# Substitutions in a minibinder directed at a YopX domain protein

A loop tryptophan, flanked by a glycine and a tyrosine, marked the site studied on this YopX domain-containing protein from Bacillaceae. The binder was a helical chain of 72 residues. All structures and binding outcomes were computed, and none was measured experimentally.

Target sequence: MGRMIESKFRVWSKHTKKMFHDGFYISQNGDLFQNDSLDYKSKDLYEVMQYTGLKDSKGNEIYEGDIVKISDHPFQGSIDINGNYEVYHNEYMELSCGGWYLHRMRHWAEVIGNKYENNNLLKGADEE

Starting binder: NDEEDEAEVEELMRQIEQALDRYYGGENASGAGKRDAKSILRQLRRRARRVPPKKIIAELKKILAFLSQPPQ

The predicted pose of the binder on its target:
């Protein structure tokens, strides 16, 4: 028996500006529905963010669109690697944070927000 | 002297390149790991041109010590 794969997601509503952690359903064809009545939802108005299957250094689950803070990296000082980065799948469908491979970076990562609710964290200095 | 320090930097950089290949690359490495290793090495070489040899020697030794551990 292979490993168990957790298939979890969250949904951002672009028009109401709300994050939903439950109440949405995705069919096998990828159609998005909401509530017990299974109201069809247009993907043009919603963003679906998958659980990556990875946890940060504190044990928090990492989702697509999360912002991770990289701190105390062993190479910091010699290269500029600490910082706040969006988690995304790159053009090769690899999990990335700031261009770095998330599988390697997660050991120094802490989820501090997400790009829809906390986009200011990606710009950095202006909010401090 | 400066020549001895510069030679030590070159040797440490060679050792780091090999260590990065083992730590991030290896025979089973994903493309992402290899790209990270190349980016790290490129950035270290740029820094070596900007800082005094004695300072970069201390930094490279620290990085090499970390890379001597098994990958996480």
């Amino acid at each position: 028996m292979g490993r168990m794969i957790e298939s979890k997601f969250r949904v951002w509503s672009k028009h109401t500006k709300k994050m939903f952690h439950d109440g949405f359903y995705i069919s096998q064809n990828g159609d998005l529905f909401q509530n017990d009545s299974l109201d069809y939802k247009s993907k043009d108005l919603y963003e679906v963010m998958q659980y990556t299957g990875l946890k940060d250094s504190k044990g928090n689950e990492i989702y697509e669109g999360d912002i991770v803070k990289i701190s105390d990296h062993p190479f910091q000082g010699s290269i500029d690697i600490n910082g706040n980065y969006e988690v995304y799948h790159n053009e090769y469908m690899e999990l990335s944070c700031g261009g770095w491979y998330l599988h390697r970076m997660r050991h120094w990562a802490e989820v501090i927000g997400n790009k829809y609710e906390n986009n200011n964290l990606l710009k950095g200095a202006d909010e401090e | 002297n400066d020549e001895e320090d510069e030679a030590e930097v070159e040797e440490l950089m060679r050792q780091i390149e090999q260590a990065l290949d083992r730590y991030y690359g290896g025979e089973n490495a994903s493309g992402a790991g290899k790209r990270d290793a190349k980016s790290i090495l490129r950035q270290l070489r740029r820094r070596a041109r900007r800082v005094p040899p004695k300072k970069i020697i201390a930094e490279l030794k620290k990085i090499l010590a970390f890379l001597s551990q098994p990958p996480q």

In the starting model, binder helix 2 ran along target Glu94, Tyr101, Trp100 and Ile79, helix 3 covered Phe75, and helix 1 reached Arg104. Below, residues numbered up to 72 are the binder's, and higher numbers are the target's. Each variant was built on, and compared with, the best design so far, called the working design.

## 1. Q43R and F66R

Binder Gln43 lay against target Ile79, and Phe66 against Pro74, Phe75 and Trp108. Modelling suggested much poorer binding. Arg43 added contact with Trp100, but Arg66 lost Trp108. A charged group probably suited this nonpolar patch less than an aromatic ring.

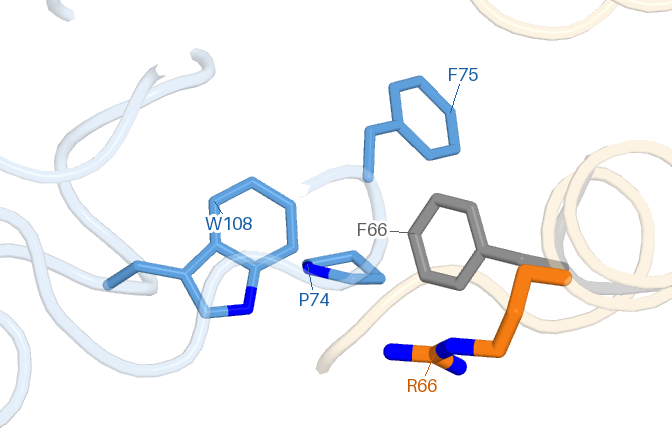
F66R near target Pro74, Phe75 and Trp108, with the old side chain gray, the new one orange and target residues blue. Dashes in these pictures mark polar contacts in a single prediction; the text follows the consensus of the predictions, so the two can differ.

## 2. S30P and G31E

Ser30, in the loop before helix 2, grazed target Tyr101, and Gly31 grazed Glu94. The variant was predicted to associate more readily and became the working design. Pro30 rested on Glu94 and Tyr101, while Glu31 met Tyr92 and formed a backbone hydrogen bond to Glu94. Arg35 switched its salt bridge from Glu94 to Glu91, and Gln43 bonded to the Asp80 backbone. Proline and the removal of glycine may have steadied the start of the helix.

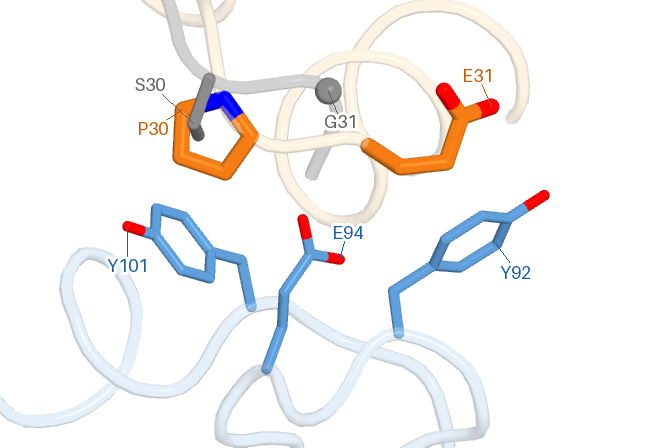
S30P and G31E with target Tyr92, Glu94 and Tyr101.

## 3. R35E and I57V

Arg35 paired with target Glu91 and leaned on Tyr92; Ile57, in helix 3, made no lasting target contact. The predicted outcome was essentially unchanged affinity, and the working design was kept. Neither new residue held a target contact, so the salt bridge appeared dispensable.

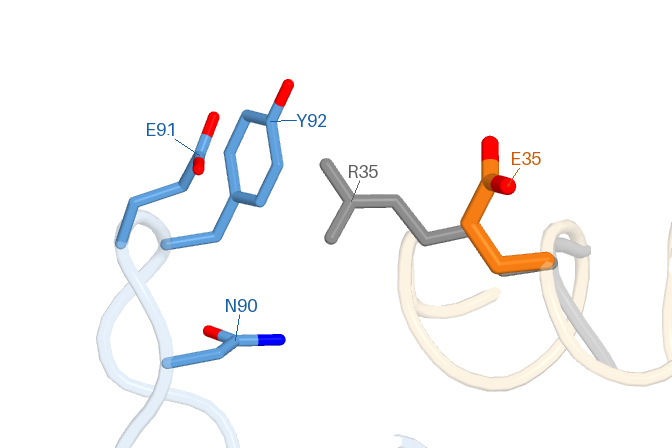
R35E near target Asn90, Glu91 and Tyr92.

## 4. E31R and L44A

Glu31 contacted target Tyr92 and Glu94, while Leu44, in helix 2, covered Ser78 and Ile79. Binding was expected to be worse. Arg31 preserved both interactions, but Ala44 scarcely reached its partners, making lost nonpolar packing the likelier cause.

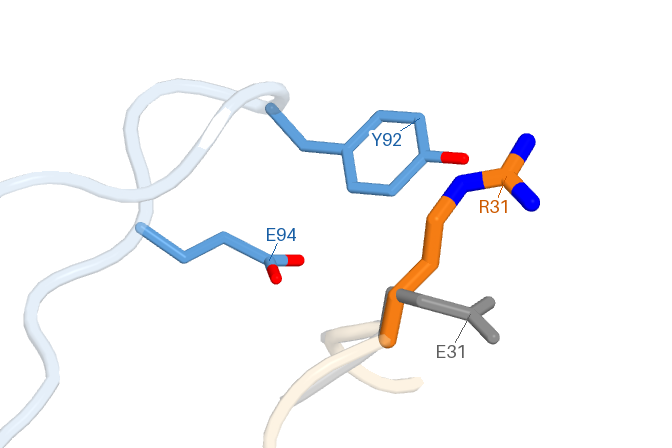
E31R beside target Tyr92 and Glu94.

## 5. S39D and E59Y

Ser39 sat against target Trp100, and Glu59, in helix 3, hydrogen-bonded to Ser78. The model pointed to much poorer binding. Both new residues only brushed those partners, and Leu44 lost Ser78. Tyrosine may have been too bulky to replace the carboxylate, and aspartate poorly placed beside the indole.

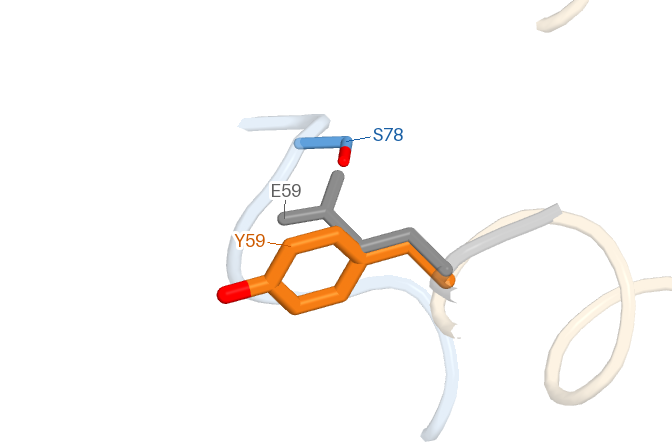
E59Y near target Ser78.

## 6. A32R and D36N

Ala32 nestled against target Glu94 and Tyr101. Asp36 touched Trp100 and Tyr101 and hydrogen-bonded to the latter's backbone. The variant was predicted to associate far less readily. The binder shifted: Arg32 lost packing against Glu94, Asn36 bonded to the Gly99 and Tyr101 backbones, and Arg35 and Ser39 lost their partners. Arginine may have needed more room than was available.

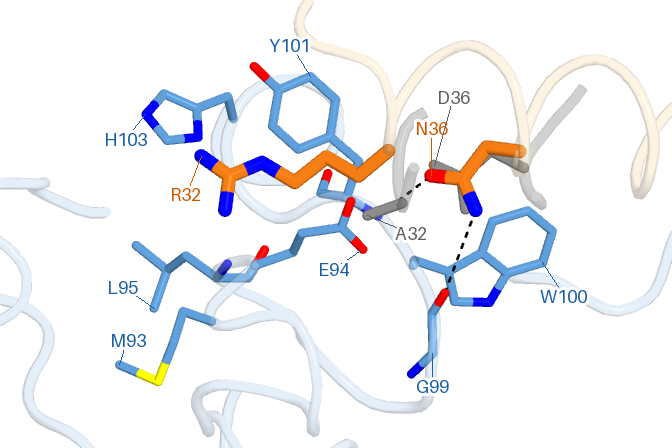
A32R and D36N among target Glu94, Gly99, Trp100, Tyr101 and neighbours.

## 7. Q43F and P71E

Gln43 touched target Ile79 and bonded to the Asp80 backbone; Pro71, near the C-terminus, skimmed Arg104. The computed outcome was a loss of affinity. Phe43 exchanged the hydrogen bond for contact with Trp100, Glu71 found no steady partner, and Gln72 left His107. Removing proline may have loosened the tail.

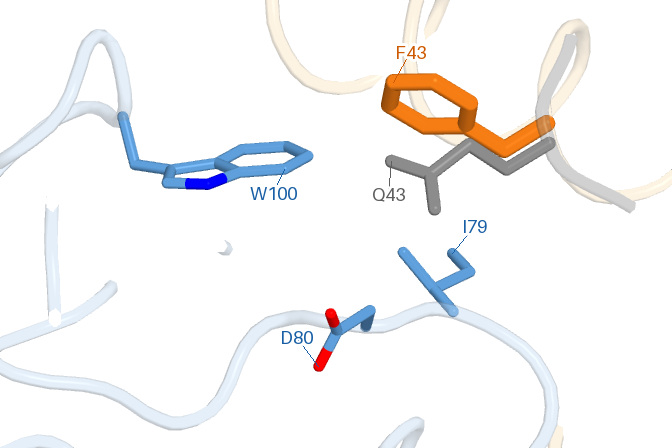
Q43F with target Ile79, Asp80 and Trp100.

## 8. P30R and R47K

Pro30 rested on target Glu94 and Tyr101, and Arg47, in helix 2, on Ser78. In short, weaker binding was predicted. Lys47 kept Ser78 and bonded to the Gly77 backbone, but Arg30 retained only Tyr101, and Glu31 lost both partners. This was consistent with proline organising the adjoining helix.

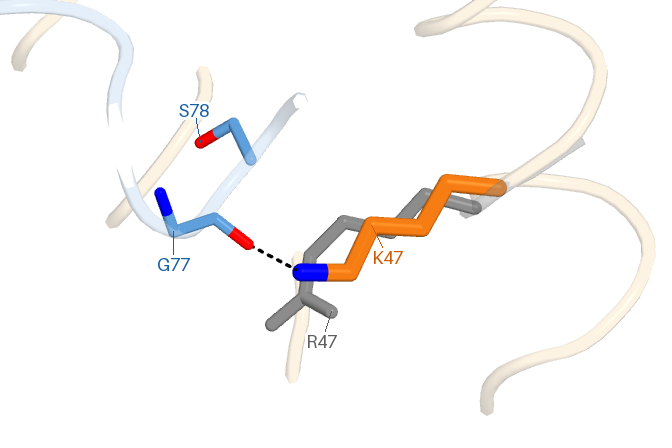
R47K beside target Gly77 and Ser78.

## 9. I40M and Q43N

Ile40 sat amid target Phe75, Ile79 and Trp100, with Gln43 on Ile79 and bonded to Asp80. Modelling suggested poorer binding. Met40 kept the same partners, the shorter Asn43 lost the hydrogen bond, and Glu31 disengaged. Flexible methionine may have fitted less snugly than branched isoleucine, although the contacts did not settle the cause.

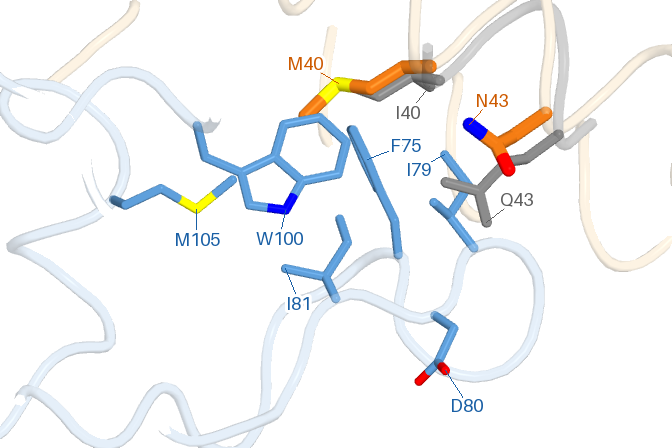
I40M and Q43N with target Phe75, Ile79, Asp80, Trp100 and neighbours.

## 10. A32F and Q72N

Ala32 lay against target Glu94 and Tyr101, and terminal Gln72 against His107. Association was predicted to be far less favourable. Asn72 kept His107 and gained a backbone hydrogen bond to Arg104. Phe32 kept its packing partners but lost its backbone bond to Glu94, and Arg35, Ser39 and Gln43 also lost interactions. As with arginine, bulk at position 32 probably displaced helix 2.

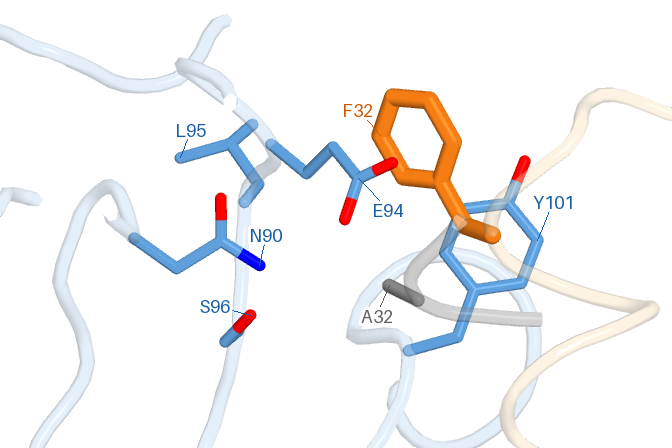
A32F near target Asn90, Glu94, Leu95, Ser96 and Tyr101.

## 11. E31Q and Q43M

Glu31 engaged target Tyr92 and Glu94; Gln43 engaged Ile79 and Asp80. No appreciable change in affinity was predicted, and the working design stood. Gln31 reproduced the old contacts without a charge. Met43 gave up the Asp80 hydrogen bond and reached Trp100, so losing that bond seemed insufficient to explain variants 7 and 9.

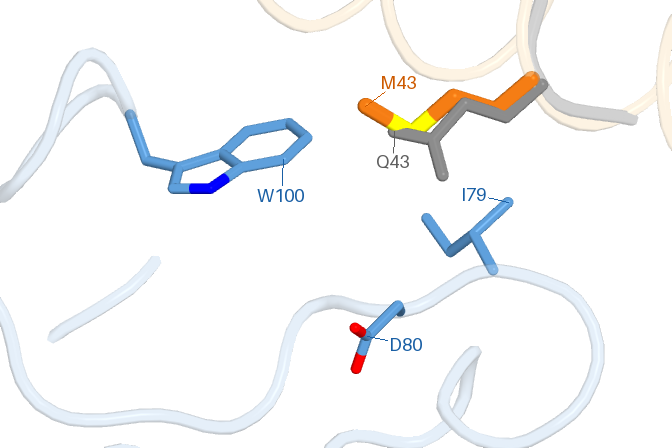
Q43M with target Ile79, Asp80 and Trp100.

## 12. L44F and L67A

Leu44 covered target Ser78 and Ile79, and Leu67, in helix 3, met Phe75. Binding was expected to be much worse. Phe44 and Leu20 now reached Phe75, but Ala67 did not, and Glu31 and Ser39 lost packing contacts. The added ring apparently could not replace leucine's cover and may have disturbed helix 2.

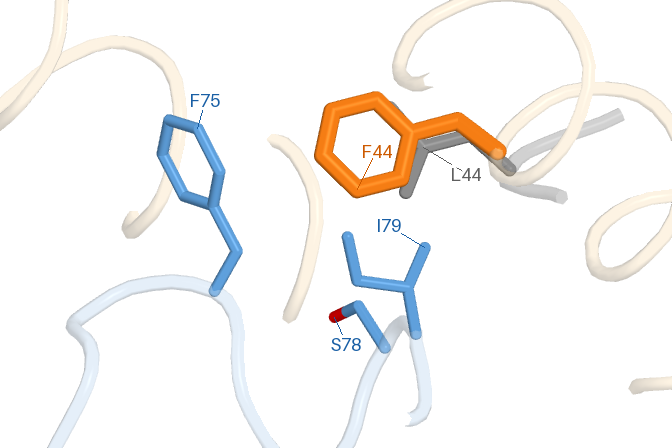
L44F against target Phe75, Ser78 and Ile79.

## 13. I40N and E59L

Ile40 contacted target Phe75, Ile79 and Trp100, and Glu59 bonded to Ser78. The calculation indicated much poorer binding and gave no reliable placement of the binder. New contacts could not be assigned, but a polar amide among nonpolar groups and the removal of a hydrogen-bond acceptor were both plausible causes.

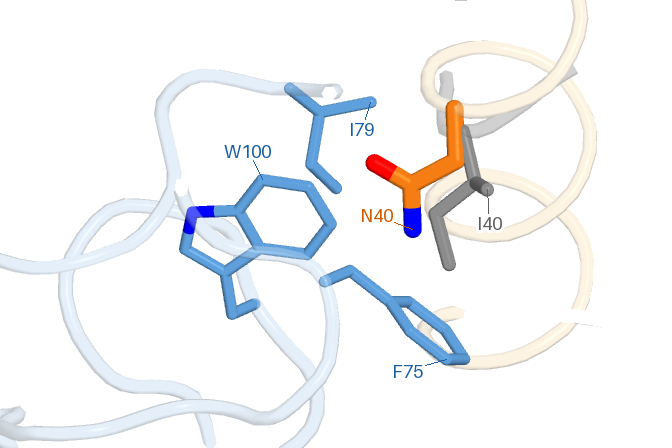
I40N, overlaid on the working design's pose, with target Phe75, Ile79 and Trp100.

## 14. D36L and Q72L

Asp36 lay against target Trp100 and Tyr101, bonding to the Tyr101 backbone, while Gln72 touched His107. The variant was predicted to associate much less readily. Leu36 kept the packing but could not form the hydrogen bond, and Leu72 added Trp108. Covering a backbone polar group without a partner was probably costly.

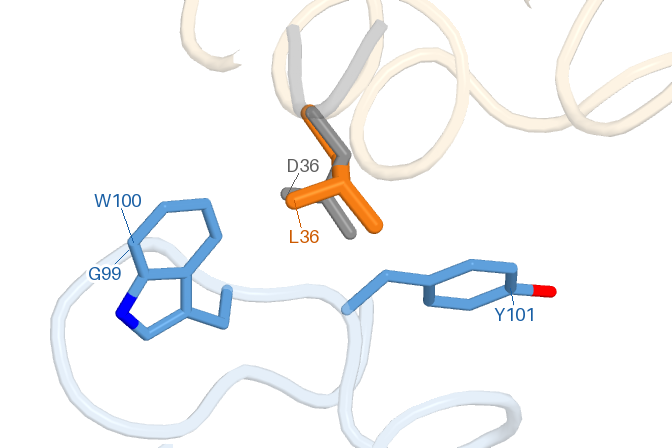
D36L beside target Gly99, Trp100 and Tyr101.

## 15. V9I and S39E

Val9, in helix 1, had no persistent target contact, and Ser39 touched Trp100. The predicted outcome was a gain of affinity, and this became the working design. Ile9 remained off the interface, and Glu39 kept Trp100. Tyr24 gained Tyr101, and Arg47 bonded to the Gly77 backbone. Glutamate, longer and more helix-friendly than serine or aspartate, may have lain better along the indole, though Ile9 could have helped through the fold.

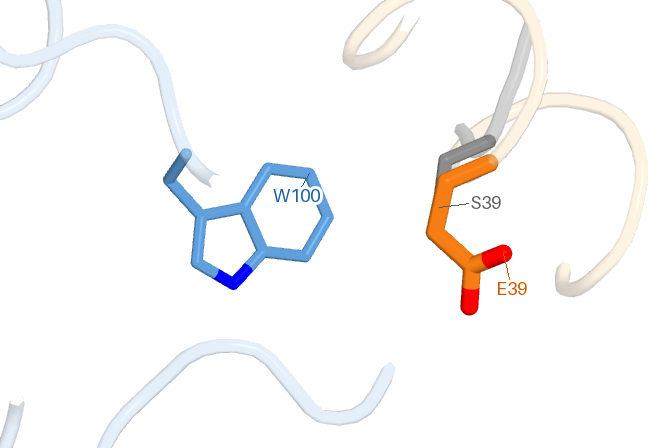
S39E against target Trp100.

## 16. L44Q and R47E

Leu44 covered target Ser78 and Ile79; Arg47 touched Ser78 and bonded to the Gly77 backbone. Much worse binding was expected, and the model could not place the binder with confidence. Glutamine presumably weakened nonpolar packing, and glutamate could not donate a hydrogen bond to a backbone carbonyl.

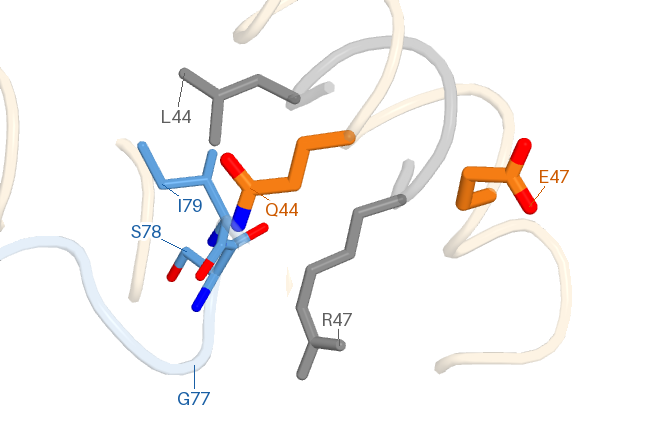
L44Q and R47E, overlaid on the working design's pose, with target Gly77, Ser78 and Ile79.

## 17. D36W and R47E

Asp36 and Arg47 bonded to the target backbone at Tyr101 and Gly77, respectively. Modelling suggested far poorer binding. Trp36 spread over Gly99, Trp100 and Tyr101, and Glu47 still touched Ser78, but both hydrogen bonds vanished. Pro30 also lost its partners, perhaps because the large ring pushed that end of the helix away.

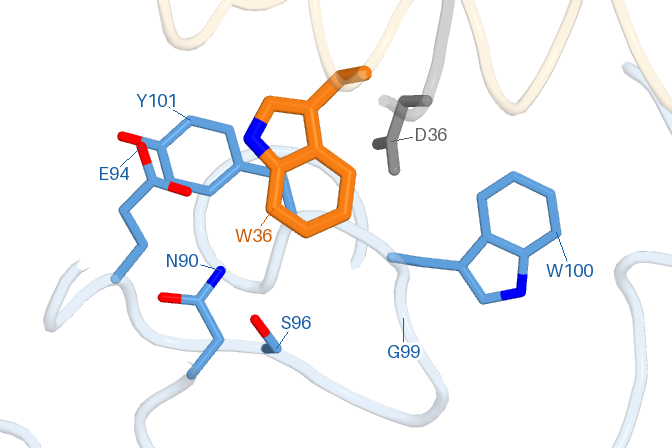
D36W with target Glu94, Gly99, Trp100, Tyr101 and neighbours.

## 18. E31W and L44W

Glu31 met target Tyr92 and Glu94, and Leu44 met Ser78 and Ile79. Predicted association was far less favourable. Trp31 kept the old contacts and Trp44 added Phe75, yet Pro30, Arg35 and Gln43 each lost an interaction. As with phenylalanine, a ring at position 44 may have been too large.

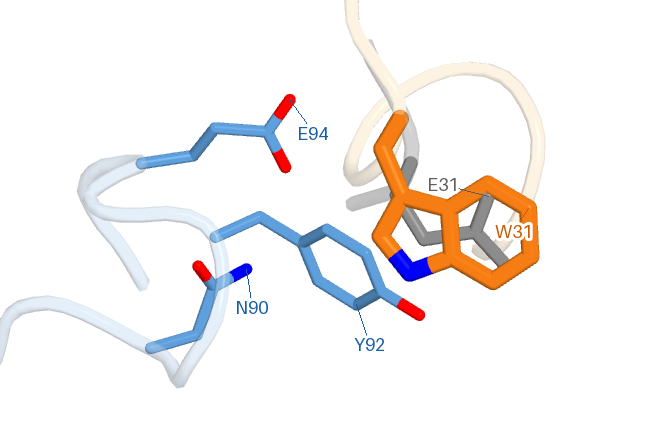
E31W near target Asn90, Tyr92 and Glu94.

## 19. E31V and Q72K

Glu31 contacted target Tyr92 and Glu94, and Gln72 contacted His107. The computed affinity was about the same, and the working design was retained. Val31 and Lys72 preserved these interactions, suggesting that neither position depended on one particular side chain.

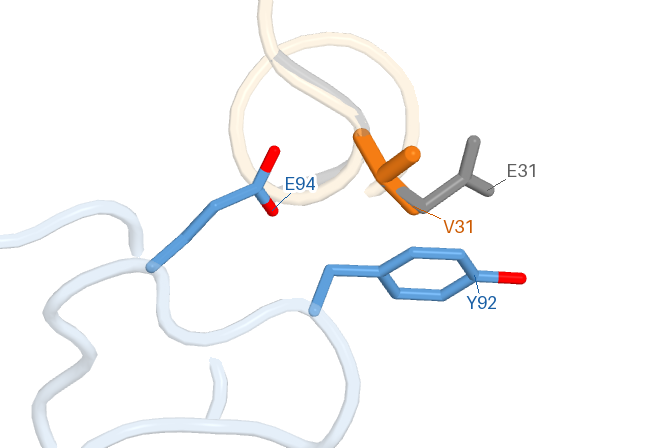
E31V beside target Tyr92 and Glu94.

## Final design and preferences of the target

The best design was variant 15, carrying V9I, S30P, G31E and S39E. It was predicted to bind far better than the start, with a confidently modelled interface.

Final binder: NDEEDEAEIEELMRQIEQALDRYYGGENAPEAGKRDAKEILRQLRRRARRVPPKKIIAELKKILAFLSQPPQ

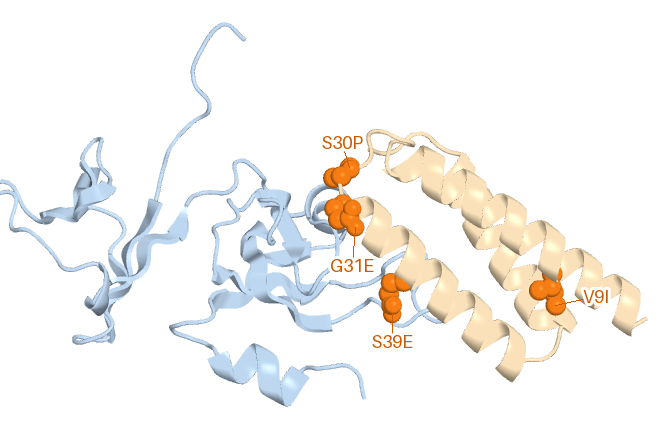
The final complex, with the target pale blue, the binder pale orange and the changed side chains as orange spheres.

Because substitutions came in pairs, individual preferences remained inferences. The predictions favoured nonpolar cover of target Phe75, Ile79 and their neighbours by binder Ile40, Leu44, Ile63, Phe66 and Leu67, although Ile63 was never varied. Leucine appeared to suit position 44 better than smaller, polar or aromatic residues.

Along target Glu94, Trp100 and Tyr101, the models favoured proline at 30, a small residue at 32, aspartate at 36 to bond with the backbone, and glutamate at 39. Near target Gly77 and Ser78, they favoured Arg47 and Glu59 as hydrogen-bond partners. Positions 31, 35, 43 and 72 tolerated some changes, including loss of the salt bridge.

The predictions argued against bulk at 32, large nonpolar residues at 36, acid at 47, and polar groups at 40, 44 or 66. Additional aromatic contacts did not compensate when helix 2 lost interactions elsewhere.